Notes on a nanobody against the branch migration protein RuvA

The surface this binder covers is mostly helical: two stretches of helix offer nonpolar side chains, with acids and lysines around them, and nearby loops and the chain's last residue complete the site. The target is RuvA, the Holliday junction branch migration complex subunit, from a Cloacimonadota bacterium; RuvA proteins help move the crossover point of recombining DNA. The binder is a nanobody, a single antibody domain that makes contact mainly through three loops, CDR1 to CDR3.

Target sequence: MVDYVKGKIVHKSPTSVVVEIGGFGIKVNIPISTSESIGNEGEGVKLLTFITIKNEELNLYGFATLNEKELFRKLVSVQGIGAKTALRILSETLVETFERAVVEEDMNTLTSIHGIGPKTAKRIMFELKEEIKEALPIAQIPPIKKEAISGLVSLGFKATKARELVERVLKEKKIDTLEELIKETLKGV
Starting binder sequence: QVQLVESGGGLVQAGGSLRLSCVVSGSTFGVLVMGWYRQAPGKQRELVAAIFSDGGTHYVDSVKGRFTISKDNAKKTVYLQMNSLKPEDTADYFCNLLQRDDGLVAVWGQGTQVTVSS

This is the structural model for those sequences.
């Protein structure tokens, strides 16, 4: 129904934002991480949105990326997981980290999220593992090594140096996310 | 579109301090790291300091203990506090960010000149 909103921020809190669009103020519930990444009051914003009906109230949820929106949609489809828990998951972990943990059945990573116990983690894995695997065909999951090297080249590193730095980190540590790989690689500079 | 504007550069005597600011306009979604780089005349641009999305920081050895990177998410601003400045710190200072937007893309500011006189 409402796929995105684009407008000016007229009010912002850690968990919500009011976006003015053509004279309407639209309240959008957002992850804390999204609140920290968007602008301040008076600035423009675009949020990808998802609408729900609960207790005869319309609730609009907003996200910075399609991956976050799609994970939210998947999470709220799991019995026992509501919008509040789904927002907490998105606030506490990256989509890539969470989806990898589900596919690999990494109980420790899943239960590290506040409000996610072993029973809930098992339900998430049971209900979402195959859907997440289908959404990430092998050809659409490039090695994080290749992406990290490309990222360093865009920061001005020579390709040979970028490759050397990334490969050194990967030889010494098991790293499953692009963000952590970039972080560890830059720490070695 | 994301744009970065640096400010706070200038002329300062050795041993002095400056604070650089980098204001981000546009969306910071997907930003993995923000940083300060510098380029002296005739030299390649080099990393000075980085701040990651989790708040962690990294400094190259030549500035460790003298420079501090920080951010104010509400103002979408990254700072570089430069203390105990040396003539060797003279360079153009550039703010950047690395953002995931259909691949990793670096966005650079225009730079601000820092000159440290002896």
């Amino acid at each position: 129904m409402v796929d995105y909103v684009k407008g000016k921020i007229v009010h912002k809190s850690p968990t919500s934002v009011v976006v003015e669009i053509g004279g309407f103020g639209i309240k959008v519930n957002i992850p804390i991480s999204t609140s920290e990444s968007i602008g301040n009051e008076g600035e423009g914003v675009k949020l990808l949105t998802f609408i729900t009906i609960k207790n005869e109230e319309l609730n609009l949820y907003g996200f910075a990326t399609l991956n976050e929106k799609e994970l939210f949609r998947k999470l709220v489809s799991v019995q026992g997981i509501g919008a509040k828990t789904a927002l907490r998951i998105l606030s506490e972990t990256l989509v890539e980290t969470f989806e990898r943990a589900v596919v690999e059945e990494d109980m420790n990573t899943l239960t590290s999220i506040h409000g996610i116990g072993p029973k809930t983690a098992k339900r998430i894995m049971f209900e979402l593992k195959e859907e997440i695997k289908e959404a990430l065909p092998i050809a659409q999951i490039p090695p994080i090594k290749k992406e990290a090297i490309s990222g360093l080249v865009s920061l001005g590193f020579k390709a040979t140096k970028a490759r050397e730095l990334v490969e050194r980190v990967l030889k010494e540590k098991k790293i499953d996310t692009l963000e952590e790989l970039i972080k560890e690689t830059l720490k070695g500079v | 579109q994301v744009q970065l504007v640096e400010s706070g550069g200038g002329l300062v005597q050795a041993g002095g301090s400056l604070r650089l600011s980098c204001v981000v306009s546009g969306s910071t979604f997907g930003v993995l790291v923000m940083g300060w780089y510098r380029q002296a005349p005739g030299k390649q641009r080099e990393l000075v300091a980085a701040i990651f999305s989790d708040g962690g920081t990294h400094y190259v050895d030549s500035v460790k203990g003298r420079f501090t990177i920080s951010k104010d998410n509400a103002k979408k601003t990254v700072y570089l506090q430069m203390n105990s400045l040396k003539p060797e710190d003279t360079a153009d200072y550039f703010c950047n960010l690395l953002q995931r937007d259909d691949g990793l893309v670096a966005v650079w500011g225009q730079g601000t000149q820092v000159t440290v006189s002896s």

Residues are numbered sequentially along each chain shown. Structures and outcomes alike are computed, not measured: the effect of each sequence change is inferred from how a structure prediction model rates the interface. Whether any of these designs really binds is unknown.

In the starting model, binder residue L104 in CDR3 sits among target residues E147, G151, L178 and I182. L98 lies against G151, L155 and I182, and A106 against S154 and L155. R100 forms salt bridges with E96 and E147 and also touches L178. From CDR1, F29 meets S37, L32 meets L178 and E179, and V33 meets L186. In CDR2, F52 covers K183 and L186, S53 hydrogen-bonds to E179, D54 pairs with K183, and H58 reaches the backbone of L186. Framework residues L47 and W108 contact V189 and L155. This design is the first current lead, and each variant below is built on the lead of its moment.

The first variant carries L32V and V33L, neighbors in CDR1. L32 touches target residues L178 and E179, and V33 touches L186. The verdict, as predicted: destabilizing for binding, so the starting design remains the current lead. V32 keeps E179 but loses L178, L33 makes only marginal contact with I182 and L186, and the salt bridge from R100 to E147 disappears. A likely reason is that the shorter valine cannot cover L178 as leucine does.

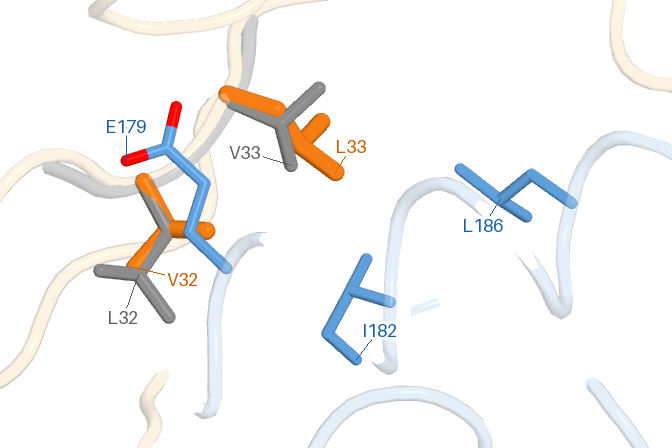
L32V and V33L near target residues E179, I182 and L186, with the old side chains in gray, the new ones in orange and the target's residues in blue. In every panel, a dashed line is a polar contact in that particular model; the discussion ignores those that don't recur across predictions.

The next variant combines V33I, S53I and L98F. V33 rests on L186, S53 hydrogen-bonds to E179, and L98 fills a space beside G151, L155 and I182. The variant's affinity probably sinks far below the current lead, which stays unchanged. The model settles on no dependable placement, so new contacts cannot be read. One plausible contributor is S53I, since an isoleucine side chain cannot hydrogen-bond to E179.

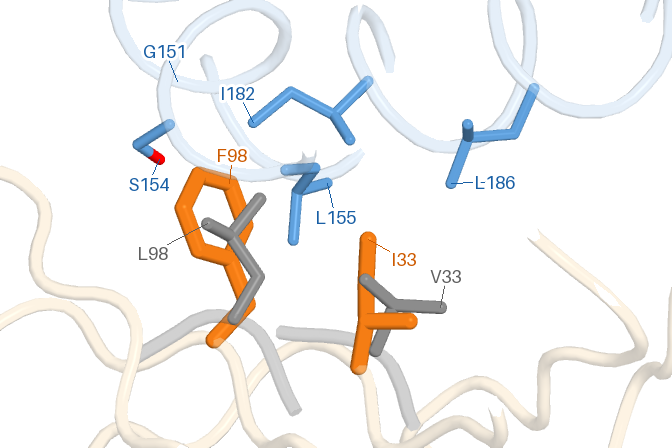
L98F and V33I near target residues G151, S154, L155, I182 and L186.

Now F29L, S53L and D54F are made together. F29 touches S37, S53 hydrogen-bonds to E179, and D54 forms a salt bridge with K183. With the current lead as reference, predicted affinity decreases, and the starting design is kept. Contacts are not scarce: L29 reaches T34, S37, I38 and A64, and F54 lies against S91, E92, T93 and L94. But L53 only grazes L94 and E179, and V33 loses L186. The new nonpolar contacts perhaps do not repay the lost polar pairings with E179 and K183.

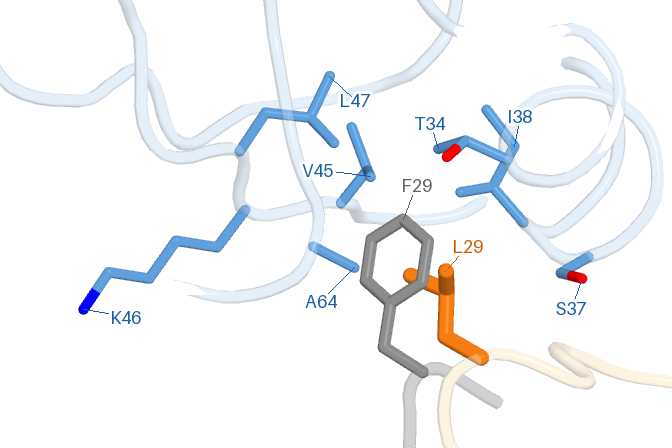
F29L near target residues T34, S37, I38, V45, K46, L47 and A64.

The following variant has V33R and R100L. V33 sits on L186; R100 pairs with E96 and E147 and touches L178. Verdict: strongly destabilizing for binding, by prediction, and the lead does not change. No trustworthy pose emerges. The simplest inference concerns V33R, which brings a long, charged side chain to a spot where a small nonpolar one meets a leucine. The share due to R100L cannot be separated.

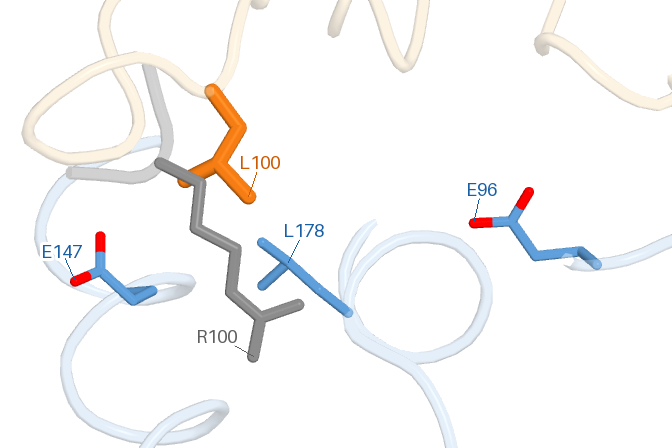
R100L near target residues E96, E147 and L178.

T28F, S53E and D54Y come next. T28 has no steady contact with the target, S53 hydrogen-bonds to E179, and D54 pairs with K183. This variant's affinity probably sinks below the current lead, still the starting design. The new side chains cannot be placed with confidence. Charge offers a reason: S53E sets an acid near the acid E179, while D54Y gives up the one that answers K183.

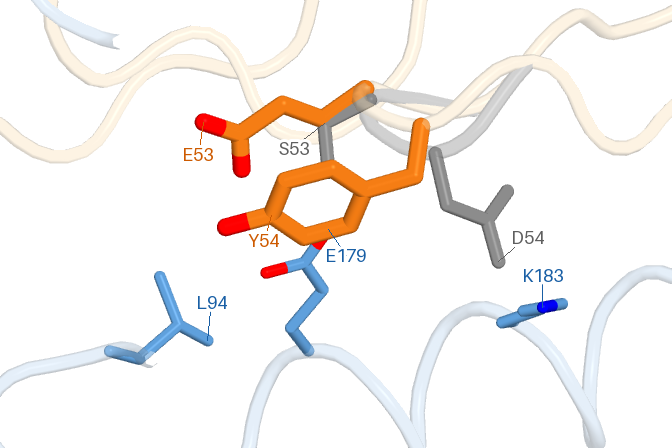
D54Y and S53E near target residues L94, E179 and K183, with the variant laid onto the earlier design's pose.

Another variant pairs V33M with L104H. V33 touches L186, and L104 sits among E147, G151, L178 and I182. Relative to the current lead, affinity is predicted to decrease, so neither substitution is carried forward. The modelled interface is too uncertain to show what M33 or H104 touches. Histidine is more polar than leucine, which probably suits L178 and I182 less well.

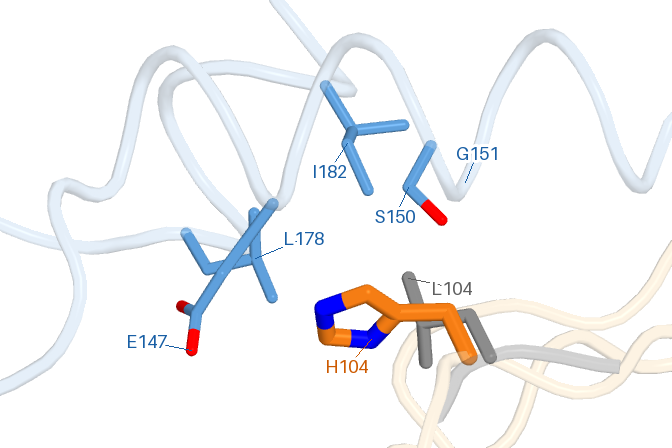
L104H near target residues E147, S150, G151, L178 and I182.

F52N and L98I are tried together. F52 lies over K183 and L186, and L98 over G151, L155 and I182. The verdict is again a prediction: strongly destabilizing for binding, with the starting design still in the lead. The model finds no reliable pose. Asparagine is smaller and polar, so it probably gives up much of the nonpolar cover that F52 provides, though L98I may contribute too.

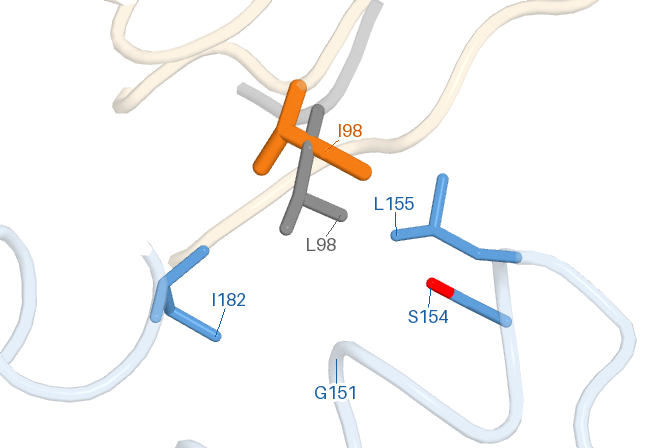
L98I near target residues G151, S154, L155 and I182, with the variant laid onto the earlier design's pose.

The next variant holds L32F, R100Y and D101L. L32 touches L178 and E179, R100 pairs with E96 and E147 while resting on L178, and D101 has no steady contact. The variant's affinity probably rises above the current lead, so all three substitutions are carried forward. F32 keeps both contacts of L32, and Y100 keeps L178 but gives up both salt bridges. L101 still touches nothing steadily. The pose shifts, bringing Y37 onto L155 and F52 onto K187, while L98 leaves G151. Two aromatic side chains beside L178 may offer broader nonpolar cover, but no variant isolates them.

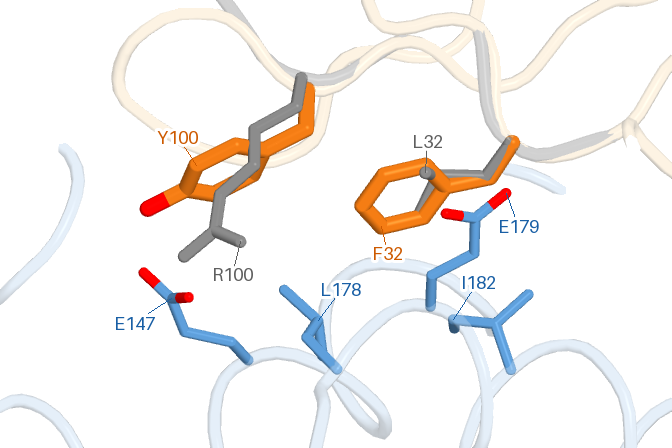
L32F and R100Y near target residues E147, L178, E179 and I182, with the old binder laid onto the new pose.

On this lead, Y100H, G103S and L104M are made together. Y100 rests on L178, G103 just grazes E147, and L104 sits among E147, G151, L178 and I182. Compared with the current lead, predicted affinity decreases by a wide margin, and the lead stays as it was. H100 still meets L178, S103 has no steady contact, and M104 keeps G151 and L178 but loses E147 and I182. L98 regains G151, while F52 leaves K187. The poorer fit of the more flexible methionine is one possible reason.

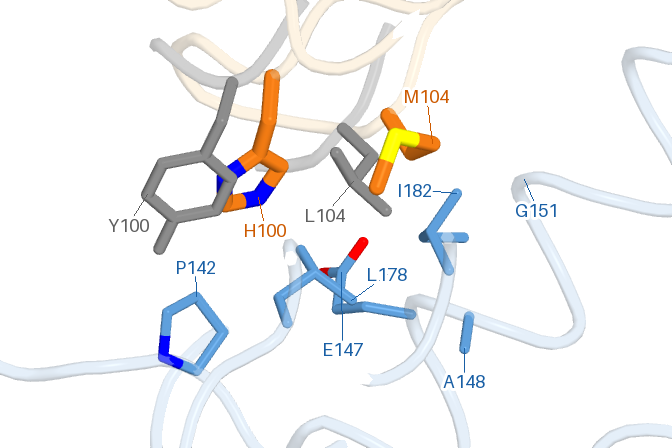
L104M and Y100H near target residues P142, E147, A148, G151, L178 and I182.

L98R and A106L follow. In the current lead, L98 lies against L155 and I182, and A106 against S154. The predicted verdict is strongly destabilizing for binding, and neither substitution is kept. No firm placement results. Arginine brings a charge to a place where leucine meets two nonpolar side chains, which is probably costly, though the larger side chain at 106 may also matter.

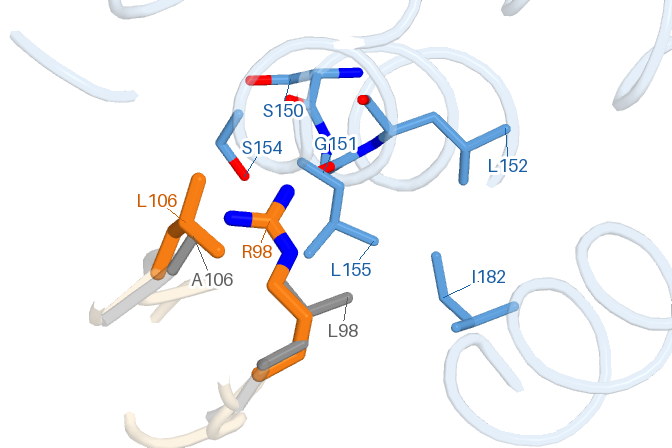
L98R and A106L near target residues S150, G151, L152, S154, L155 and I182, with the variant laid onto the earlier design's pose.

The next variant has F52Y, L104F and A106F. F52 covers K183, L186 and K187; L104 touches E147, G151, L178 and I182; A106 touches S154. Affinity probably sinks far below the current lead, which is retained. The model cannot place the new side chains convincingly. All three are larger than those they replace, so crowding is a fair inference, but the contacts do not show where it would arise.

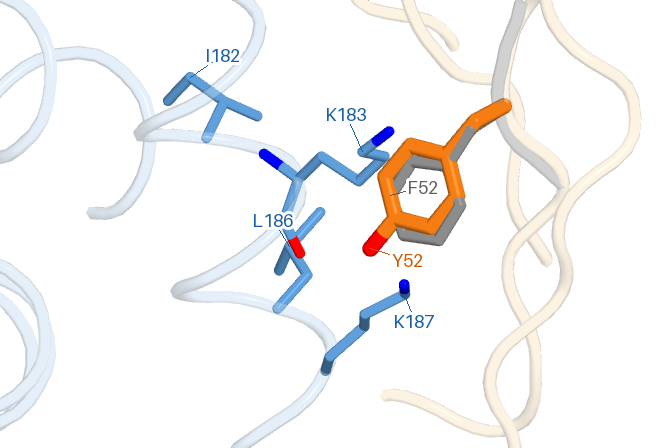
F52Y near target residues I182, K183, L186 and K187, with the variant laid onto the earlier design's pose.

V31Y, L101M and L104Y are then combined. V31 only brushes E179, L101 has no steady contact, and L104 holds its place among E147, G151, L178 and I182. Against the current lead, predicted affinity decreases greatly, and nothing is carried forward. The pose is again unreliable. Tyrosine is bulkier and more polar than leucine, which may disturb the site around residue 104.

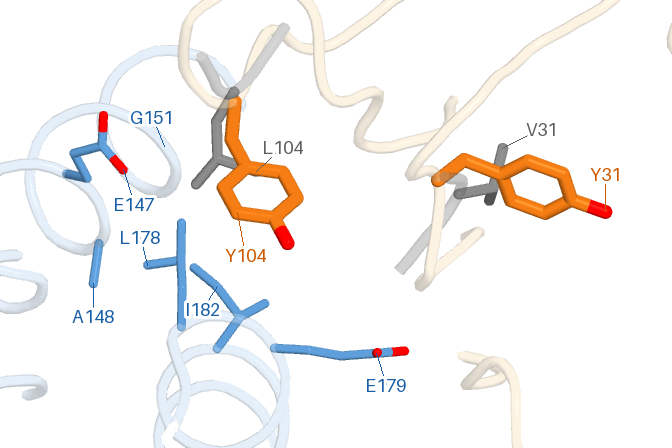
L104Y and V31Y near target residues E147, A148, G151, L178, E179 and I182, with the variant laid onto the earlier design's pose.

Next come M34N, D102W and G103R. M34 and D102 have no steady contact with the target, and G103 barely meets E147. The verdict, by prediction: stabilizing for binding, and all three substitutions join the lead. W102 now lies on S33, and R103 forms a salt bridge with E147. The pose moves, L98 regains G151, Y100 reaches E147, and the backbone of A106 hydrogen-bonds to S154. N34 touches nothing steadily. The opposite charges of R103 and E147 offer a likely reason, although the three changes are not separated.

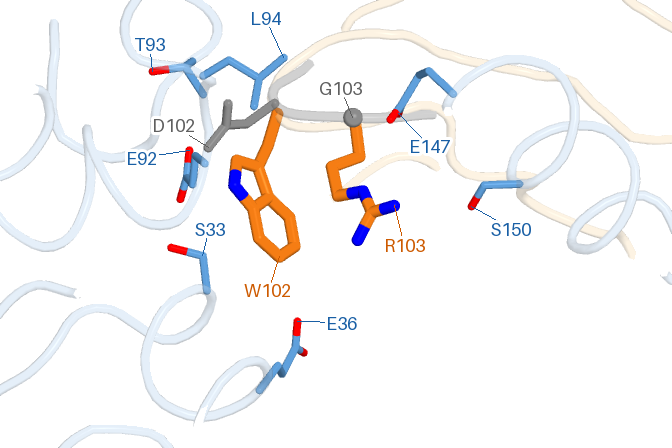
D102W and G103R near target residues S33, E36, E92, T93, L94, E147 and S150, with the old binder laid onto the new pose.

The following variant carries Q99R and W102G. Q99 has no steady contact, while W102 rests on S33. This variant's affinity probably rises above the current lead, so R99 and G102 are carried forward. R99 forms a salt bridge with E36, and G102 only skims T65 and E68. In the shifted pose, F29 reaches L94 and L101 reaches S33 and E36; in exchange, F32 loses I182, L98 loses G151 and Y100 loses E147. The new pairing of opposite charges at E36 may help, but its effect is not isolated from the loss of the tryptophan.

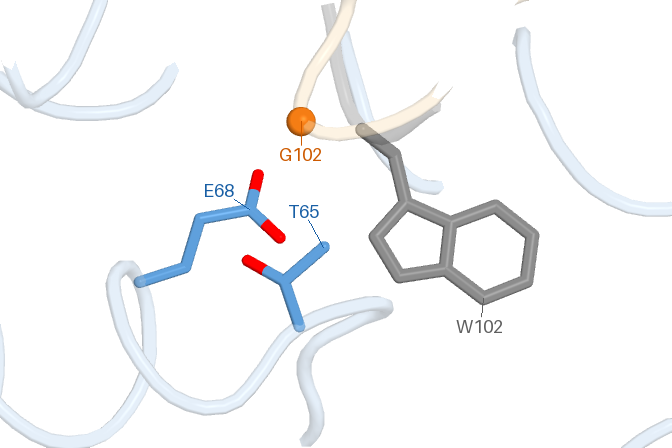
W102G near target residues T65 and E68, with the old binder laid onto the new pose.

F32R, G102H and A106L are made on this lead. F32 rests on L178 and E179, G102 skims T65 and E68, and A106 touches S154. With the current lead as reference, affinity is predicted to decrease sharply, and the lead is unchanged. No dependable pose appears. F32R could pair with E179, but it gives up the aromatic cover of L178, which may cost more.

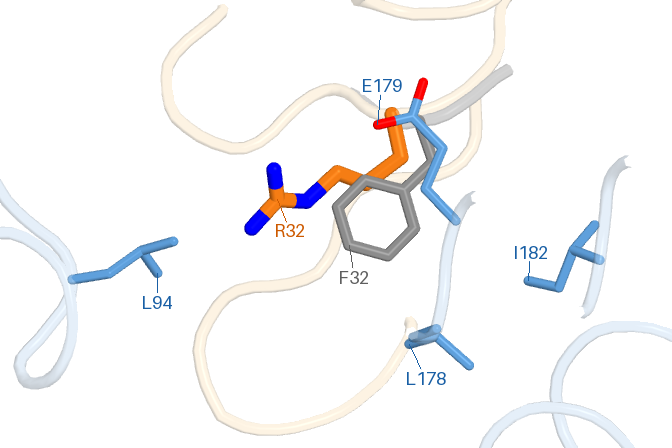
F32R near target residues L94, L178, E179 and I182.

The last variant joins F52Q and L104H. F52 covers K183, L186 and K187. L104 touches E147, G151, L178 and I182, and its backbone hydrogen-bonds to E147. The predicted verdict is strongly destabilizing for binding, and neither substitution is kept. The interface is not confidently placed. Both changes put polar side chains where nonpolar ones make broad contact, a probable reason for the drop.

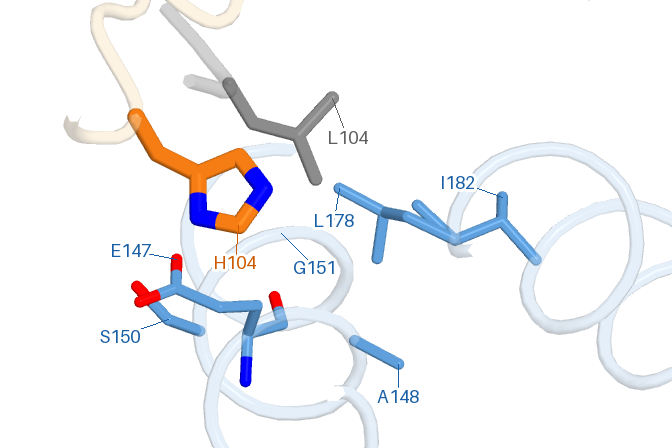
L104H near target residues E147, A148, S150, G151, L178 and I182.

The overall best is therefore the variant that brought in R99 and G102. It differs from the starting design by L32F, M34N, Q99R, R100Y, D101L, D102G and G103R, and its predicted affinity is far higher than the start's.

Final binder sequence: QVQLVESGGGLVQAGGSLRLSCVVSGSTFGVFVNGWYRQAPGKQRELVAAIFSDGGTHYVDSVKGRFTISKDNAKKTVYLQMNSLKPEDTADYFCNLLRYLGRLVAVWGQGTQVTVSS

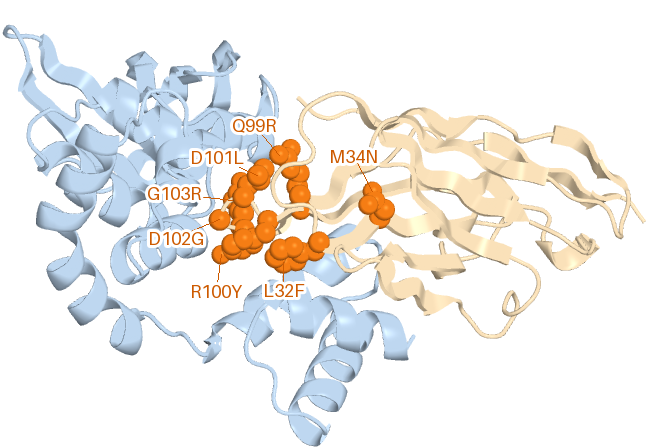
The whole final complex, with the target in pale blue, the binder in pale orange and the side chains that differ from the start as orange spheres.

What does this target want from a binder? The predictions favor a nonpolar core. Leucine at 104 suits the site formed by E147, G151, L178 and I182; histidine, methionine, phenylalanine and tyrosine all appear in variants that fall. Leucine at 98 serves L155 and I182, and phenylalanine at 52 covers L186 and the two lysines beside it. Valine at 33 and small alanine at 106 also outlast every replacement tried. Since these replacements always come with others, the evidence for each position is suggestive, not proven.

Beside L178, the predictions favor aromatic F32 and Y100. Around that core, polar partners should match the target: S53 for E179, D54 for K183 and R99 for E36. R103 pairs with E147 when it first appears, but in the final model its side chain hydrogen-bonds to the backbone of S37. Salt bridges are not sacred, since R100 gives up two in a variant that improves. What to avoid, on this evidence, is a charge set against the nonpolar patches, an acid beside E179, and extra bulk at 106.